The target is a membrane-bound metal-dependent hydrolase from Bacteria candidate phyla.

Target sequence: MDILSHGLYGGVAFGRDSRRNYLTAFFFGVGPDLFSFGIFFLSRIFSLWQVPVGKPDASAIPGYVHSLYDFTHSFVPYAIFFAILWFLGKRTFAYLTLGWPFHILVDMPVHSLEFFPTPYLWPISDHRINGIPWSDPRIFIPNVIFIIVLYSIWYYQNKKRKESLLKIV

Starting minibinder sequence: DEEEEEEEKEEKKFLLFLKASTFMLFGNFYRWNGGDENAEIAFENFQRSFAYTLELYELDGDEDPIIIALIGMQ

A model of the two together, with the target as the first chain:
Amino acid sequence: MDILSHGLYGGVAFGRDSRRNYLTAFFFGVGPDLFSFGIFFLSRIFSLWQVPVGKPDASAIPGYVHSLYDFTHSFVPYAIFFAILWFLGKRTFAYLTLGWPFHILVDMPVHSLEFFPTPYLWPISDHRINGIPWSDPRIFIPNVIFIIVLYSIWYYQNKKRKESLLKIV
Amino acid sequence: DEEEEEEEKEEKKFLLFLKASTFMLFGNFYRWNGGDENAEIAFENFQRSFAYTLELYELDGDEDPIIIALIGMQ
């Protein structure tokens, strides 16, 4: 899915209880793409003084991006990270980091084998799912609608909670 | 009254957030799909997203961290 959608999903799913927690969960939602493709796109912006347009050719993408993509889009490194946080007693923070595995889960059906299939069990398995590219309107438009629905539900729940507290007073 | 004004303000902030986010989402959609026409549409969507983000910032009083994240994402 596109990087902004991942952040929006992370925030609404795991970061609803404060602005600080929202930004943390949003960050872990965008993190896998930010620290793989984001590094590449920033380097292009600074080199060209232009925002890149169009999907880049896979052959034009440096090897370090492919390596970062494997690491950031696998449940295996995340599982190790989560276990460390849990044993260190950082359980509240560990919950906020769930935006990262949710990113991977959302990506699995919306990446094709032709362009950066999701390496969700790297390095243990080479298995990849052949999905429908997220840039297809048949995927992207329902995604936008679903995001609007999720945020509208969250807004309405907050409104009801505020009304209930006022009645008690 | 003051309670009704606060509720209207909160609703306006929510609608501005949805507008800014939606135009940003479609801006990136058209940018990714490429071509001169799609690049032009993407640019228009980014401009509208930015305008709504600024309006939301002015209304909130304190900077909403979500607004900062929207400005930083491409």

All structures here are modelled, and every effect on binding is predicted from them rather than measured.

Q: What consequence does mutating the binder's isoleucine 66 to tyrosine have for binding?

A: None is predicted, so the starting design remains the parent sequence, the best so far and the basis for each new variant. Ile66, in helix 3, rests against the target's Tyr22, whereas the tyrosine finds no lasting partner. The binder's Pro65 and Ala69 also lose touch with target Arg19 and Phe26, respectively, which suggests that these contacts contribute little.

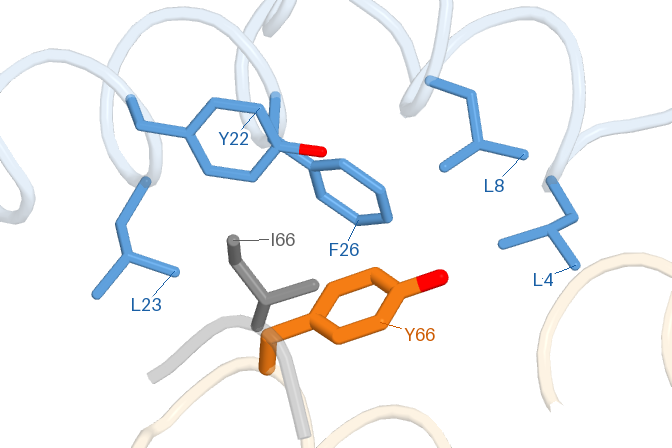
Isoleucine 66 to tyrosine, with the old side chain gray, the new one orange, and target residues including Tyr22, Leu23 and Phe26 blue. The close-ups each come from a single predicted structure, whose polar contacts are dashed; the text goes by what most predictions agree on, which may be fewer bonds.

Q: Does changing the binder's glutamate 10 to aspartate give the target a stronger partner than the parent sequence?

A: Yes, a stronger partner is predicted, and this variant becomes the parent sequence. Glu10, in helix 1, only grazes the target's Tyr155. Aspartate carries the same negative charge on a side chain one carbon shorter and forms a salt bridge with target Lys162. The benefit could come from that pairing or simply from removing the glutamate.

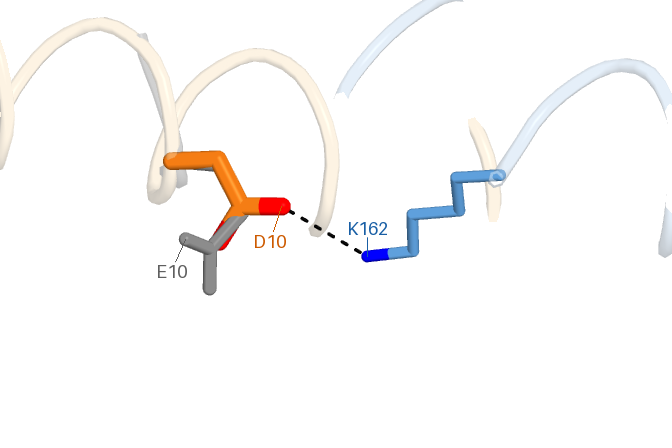
Glutamate 10 to aspartate, shown with target Lys162.

Q: Does mutating the binder's tryptophan 32 to glutamate damage the interface?

A: No, binding is expected to hold, and the parent sequence stays. Trp32, in helix 1, lies against the target's Lys55, Pro56, Phe115 and Trp134, with a backbone hydrogen bond to Lys55. Glutamate loses that bond and touches Lys55, Trp134 and Ser135. New contacts elsewhere, including a hydrogen bond from binder Asn28 to target Asp2, may offset the missing ring.

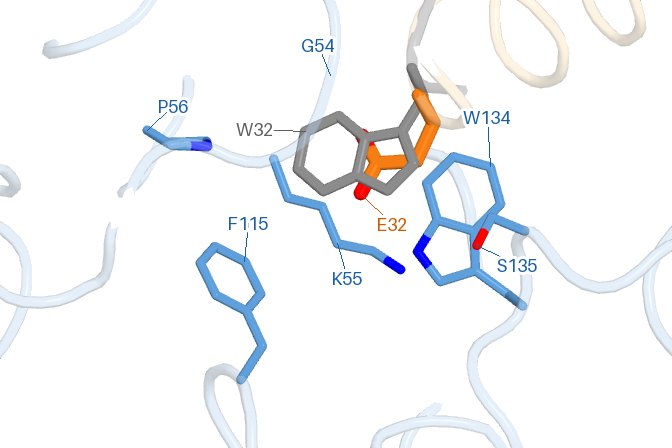
Tryptophan 32 to glutamate, with target residues including Lys55, Pro56, Phe115 and Trp134.

Q: Where does the binder's leucine 25 to methionine variant land relative to the parent sequence?

A: On par in predicted binding, so leucine stays. Leu25, in helix 1, sits among the target's Leu4, Ser5, Leu8 and Val144. Methionine trades Ser5 for Ile147 and keeps the rest. This largely hydrophobic patch seems to accept either nonpolar side chain.

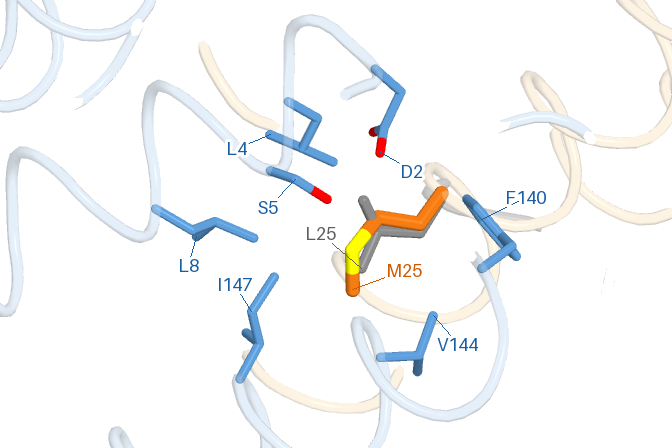
Leucine 25 to methionine, with target residues including Leu4, Ser5, Leu8, Val144 and Ile147.

Q: What does mutating the binder's phenylalanine 14 to tyrosine do to binding?

A: Predicted binding becomes weaker, and the mutation is dropped. Both rings, on helix 1, contact the target's Tyr151, Ser152 and Tyr155, and tyrosine adds hydrogen bonding to the side chain and backbone of Ser152. That bonding may not repay the cost of stripping water from the hydroxyl. Farther along the helix, binder Phe26 also loses contact with target Ile141.

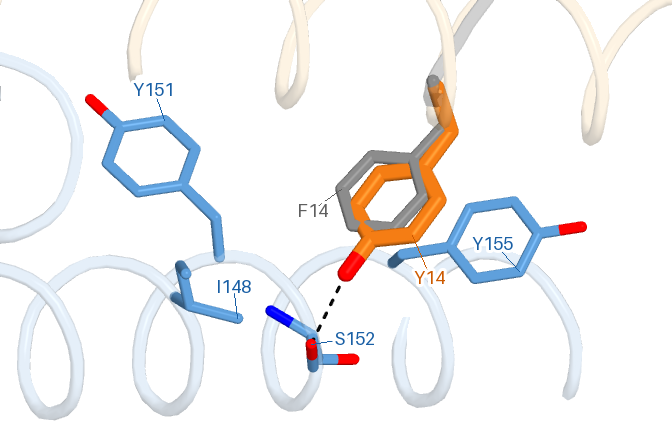
Phenylalanine 14 to tyrosine, shown with target Ile148, Tyr151, Ser152 and Tyr155.

Q: Does changing the binder's arginine 31 to lysine give the target a stronger partner?

A: No, an equivalent one is predicted, and arginine stays. Arg31, in helix 1, hydrogen bonds to the backbone of Pro52 in a target loop, while its own backbone pairs with target Gly54. Lysine, also a positively charged donor, preserves both interactions. It gives up arginine's packing against target Phe41, Pro52 and Val53, apparently at little cost.

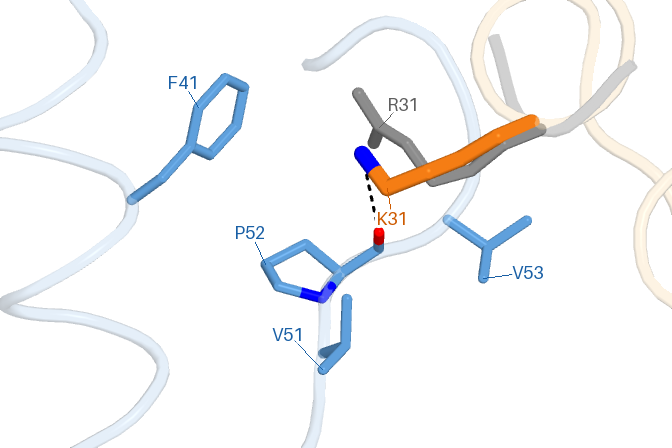
Arginine 31 to lysine, shown with target Phe41, Val51, Pro52 and Val53.

Q: Does mutating the binder's arginine 31 to methionine harm the interface?

A: No, modelled binding holds, and the parent sequence is unchanged. Methionine loses the hydrogen bond to target Pro52 but still touches Val53 and keeps the backbone pairing with Gly54. A positive charge thus seems dispensable here, although a new salt bridge between binder Glu63 and target Arg19 may mask a cost.

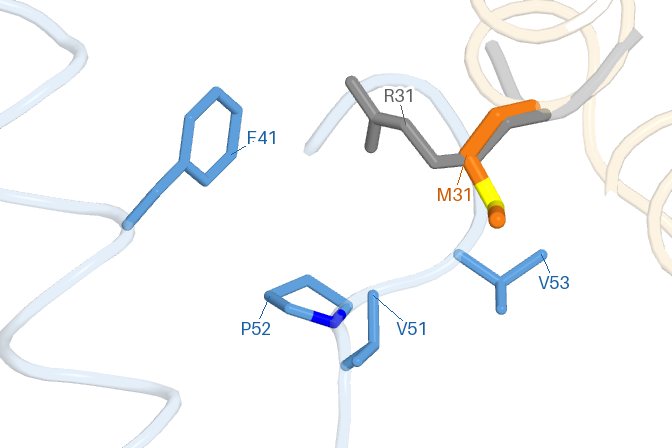
Arginine 31 to methionine, shown with target Phe41, Val51, Pro52 and Val53.

Q: Where does the binder's serine 21 to tryptophan variant stand against the parent sequence?

A: Below it in predicted binding, so serine stays. Ser21, in helix 1, just brushes the target's Leu4 and Leu8. Tryptophan reaches Leu8, Ile147, Ile148 and Tyr151, but the binder shifts, and its Leu18, Leu25 and Phe26 separate from target Ile148, Val144 and Ile141, respectively. The bulky ring probably acts as a wedge, gaining contacts at its neighbours' expense.

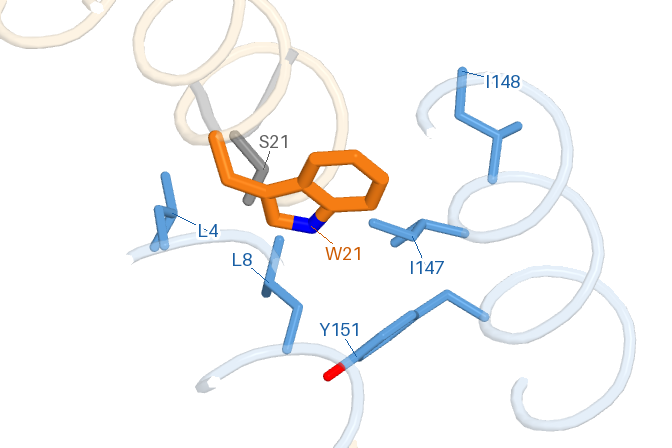
Serine 21 to tryptophan, shown with target Leu4, Leu8, Ile147, Ile148 and Tyr151.

Q: What consequence does changing the binder's glutamine 74 to leucine have for binding?

A: Predicted binding becomes stronger, and the mutation joins Asp10 in the parent sequence. Gln74, at the binder's C-terminal tip, has no consistent partner, whereas leucine settles against the target's Leu42. Covering that hydrophobic side chain plausibly anchors the tail. Other gains may contribute: binder Leu25 meets target Phe140, binder Ile68 meets target Phe26, and binder Asp62 forms a salt bridge with target Arg19.

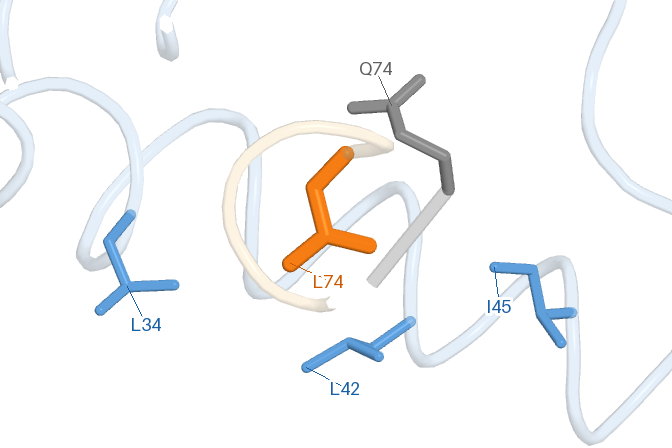
Glutamine 74 to leucine, with the old binder overlaid on the new pose and target Leu34, Leu42 and Ile45 drawn.

Q: Does mutating the binder's isoleucine 67 to tyrosine make it a stronger partner than the parent sequence?

A: No, a weaker one is predicted, and isoleucine stays. Ile67, in helix 3, makes no persistent contact, while tyrosine leans on the target's Arg19. Helix 1 gains some contacts, but its Phe17, Leu25 and Trp32 lose target Leu8, Phe140 and Phe41, respectively. That exchange may be unfavorable, though the contacts give no clear cause.

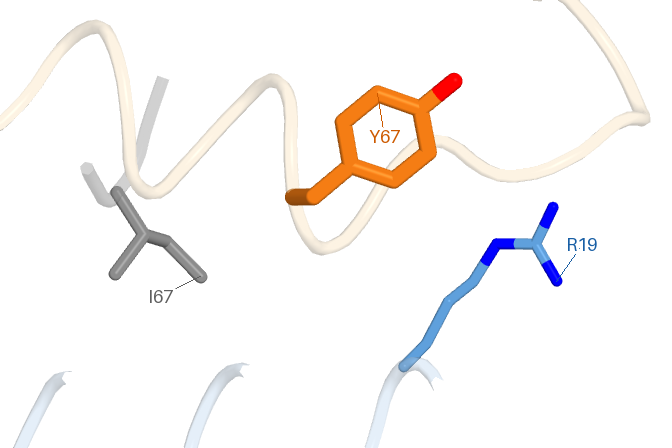
Isoleucine 67 to tyrosine, with the old binder overlaid on the new pose and target Arg19 drawn.

Q: Does changing the binder's serine 21 to alanine damage the interface?

A: No, binding is expected to hold, and the parent sequence keeps serine. Both residues only skim the target's Leu4 and Leu8. Taken with the tryptophan variant, this suggests that small size matters more here than the hydroxyl.

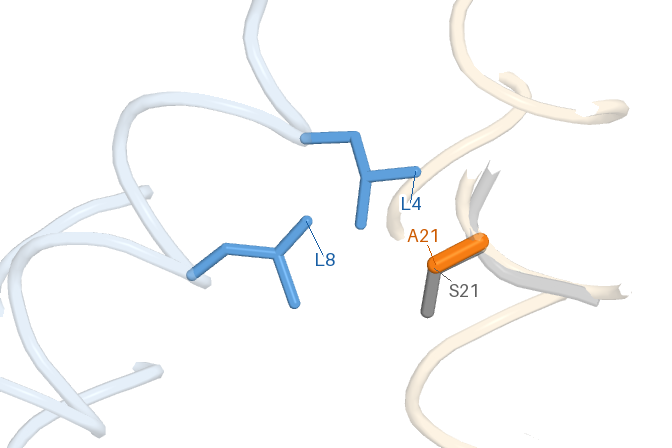
Serine 21 to alanine, shown with target Leu4 and Leu8.

Q: Where does the binder's glutamate 7 to arginine variant land relative to the parent sequence?

A: On par, by prediction, so glutamate stays. Glu7, early in helix 1, forms a salt bridge with the target's Lys159 but also sits near its negatively charged Glu163. Arginine makes only glancing contact with these residues and Tyr155. Losing an attraction and a repulsion together may leave the balance unchanged.

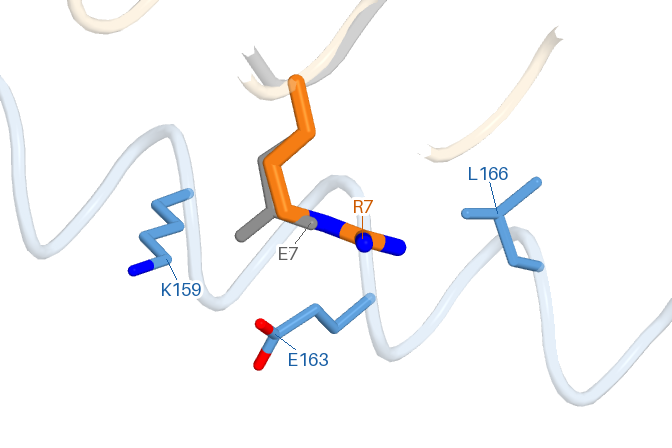
Glutamate 7 to arginine, shown with target Lys159, Glu163 and Leu166.

Q: What effect does mutating the binder's aspartate 10 to glutamine have on binding?

A: None is predicted, and aspartate stays. Neutral glutamine loses the salt bridge to the target's Lys162 and merely grazes Tyr155. The bridge therefore appears unnecessary in this parent sequence, despite the earlier gain with aspartate.

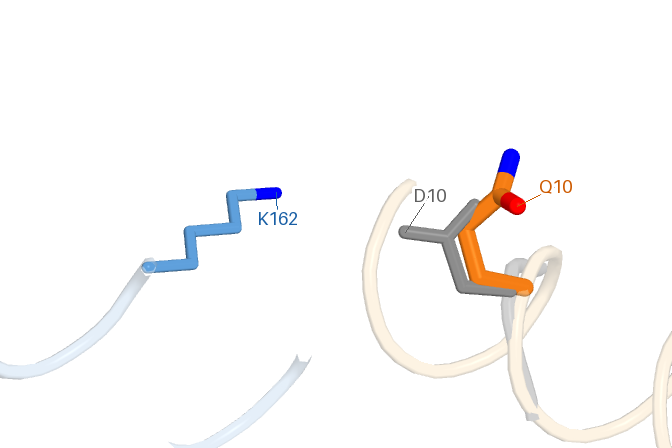
Aspartate 10 to glutamine, shown with target Lys162.

Q: Does changing the binder's aspartate 62 to alanine give the target a stronger partner?

A: No, the computed binding is equivalent, so the mutation is not kept. Alanine removes this loop residue's salt bridge to target Arg19. However, the binder's Asp60 takes over the pairing and its Asp64 also contacts the arginine, suggesting that neighbouring acidic residues can stand in for one another.

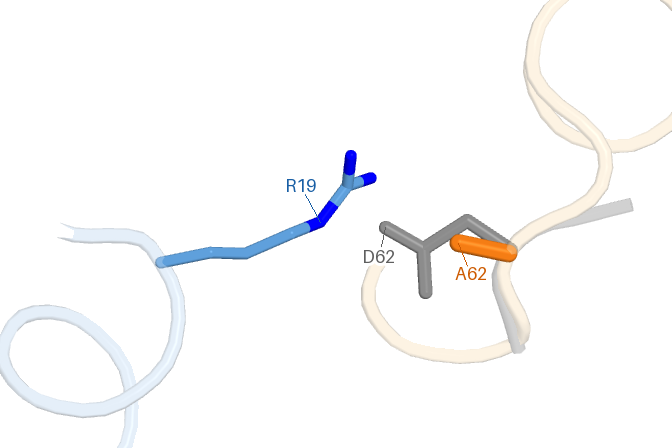
Aspartate 62 to alanine, shown with target Arg19.

Q: Does mutating the binder's aspartate 10 to alanine harm the interface?

A: No, predicted binding holds, and Asp10 remains. Like glutamine, alanine gives up the bridge to target Lys162 and lightly brushes Tyr155. The bridge may be worth little because water competes for both charges. The contacts do not explain why glutamate fares worse than aspartate while these neutral residues match it.

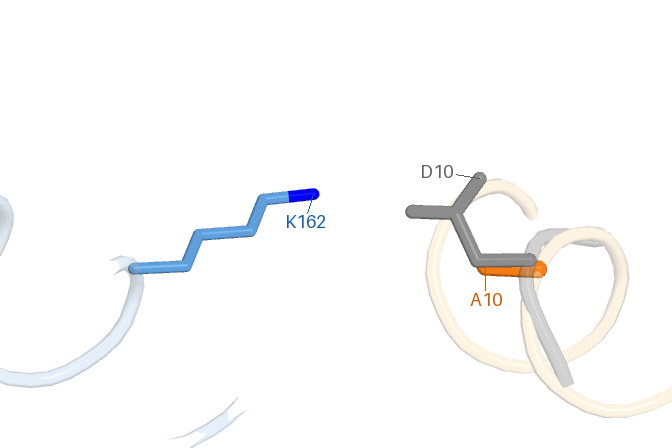
Aspartate 10 to alanine, shown with target Lys162.

Q: Where does the binder's arginine 31 to phenylalanine variant stand against the parent sequence?

A: Far below it in predicted binding, so arginine stays. Phenylalanine loses the hydrogen bond and packing with target Pro52, touches Val53 and keeps the backbone pairing with Gly54. Methionine makes the same contacts without penalty, so these alone cannot explain the drop. Perhaps a broad, rigid ring fits this target loop less well than a flexible chain.

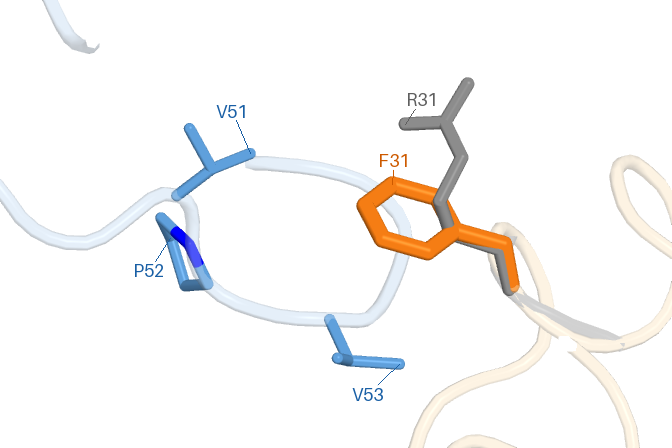
Arginine 31 to phenylalanine, shown with target Val51, Pro52 and Val53.

Q: What consequence does changing the binder's leucine 25 to arginine have for binding?

A: Predicted binding is unchanged, and leucine stays. Arginine retains contact with the target's Leu4, Phe140 and Val144, trades Leu8 for Ile147, and hydrogen bonds to Ser5 and the backbone of Asn143. Its hydrocarbon stem probably substitutes for leucine while its charged tip finds polar partners.

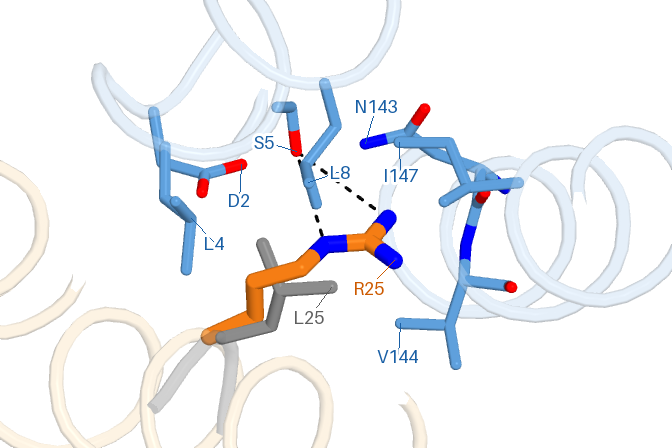
Leucine 25 to arginine, with target residues including Leu4, Ser5, Asn143, Val144 and Ile147.

The best design overall carries two mutations, glutamate 10 to aspartate and glutamine 74 to leucine. It is predicted to bind far better than the starting design, and its interface is modelled with confidence.

Final sequence: DEEEEEEEKDEKKFLLFLKASTFMLFGNFYRWNGGDENAEIAFENFQRSFAYTLELYELDGDEDPIIIALIGML

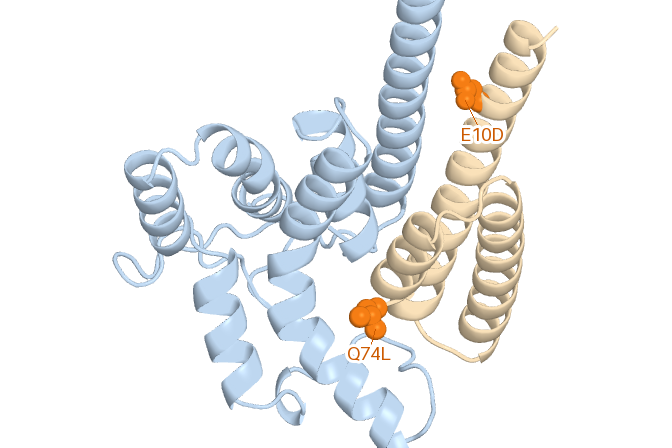
The whole final complex, with the target pale blue, the binder pale orange, and side chains that differ from the start as orange spheres.

The predictions favor a binder that lays a hydrophobic helix face along this target. The binder's Phe14, Phe17, Leu18, Met24, Leu25, Phe26 and Phe29 cover a surface that includes target Leu4, Leu8, Phe140, Val144, Ile148 and Tyr151. On that face, position 14 does better with phenylalanine than tyrosine, position 21 suits a small residue, and position 25 accepts leucine, methionine or arginine, each offering a stretch of hydrocarbon. At the binder's tail, a leucine at position 74 that reaches target Leu42 is favored over glutamine.

Binder positions 31 and 32 pair with the target loop's backbone at Gly54 and Lys55. Position 31 suits a long, flexible side chain, charged or not, while position 32 tolerates glutamate despite tryptophan's extensive contacts. Aspartate is favored over glutamate at binder position 10, yet the salt bridges from positions 7, 10 and 62 each appear dispensable.

The changes to avoid, by these predictions, are tyrosine at binder position 14 or 67, tryptophan at 21 and especially phenylalanine at 31. Each makes a new local contact, yet lowers the predicted binding of the design as a whole.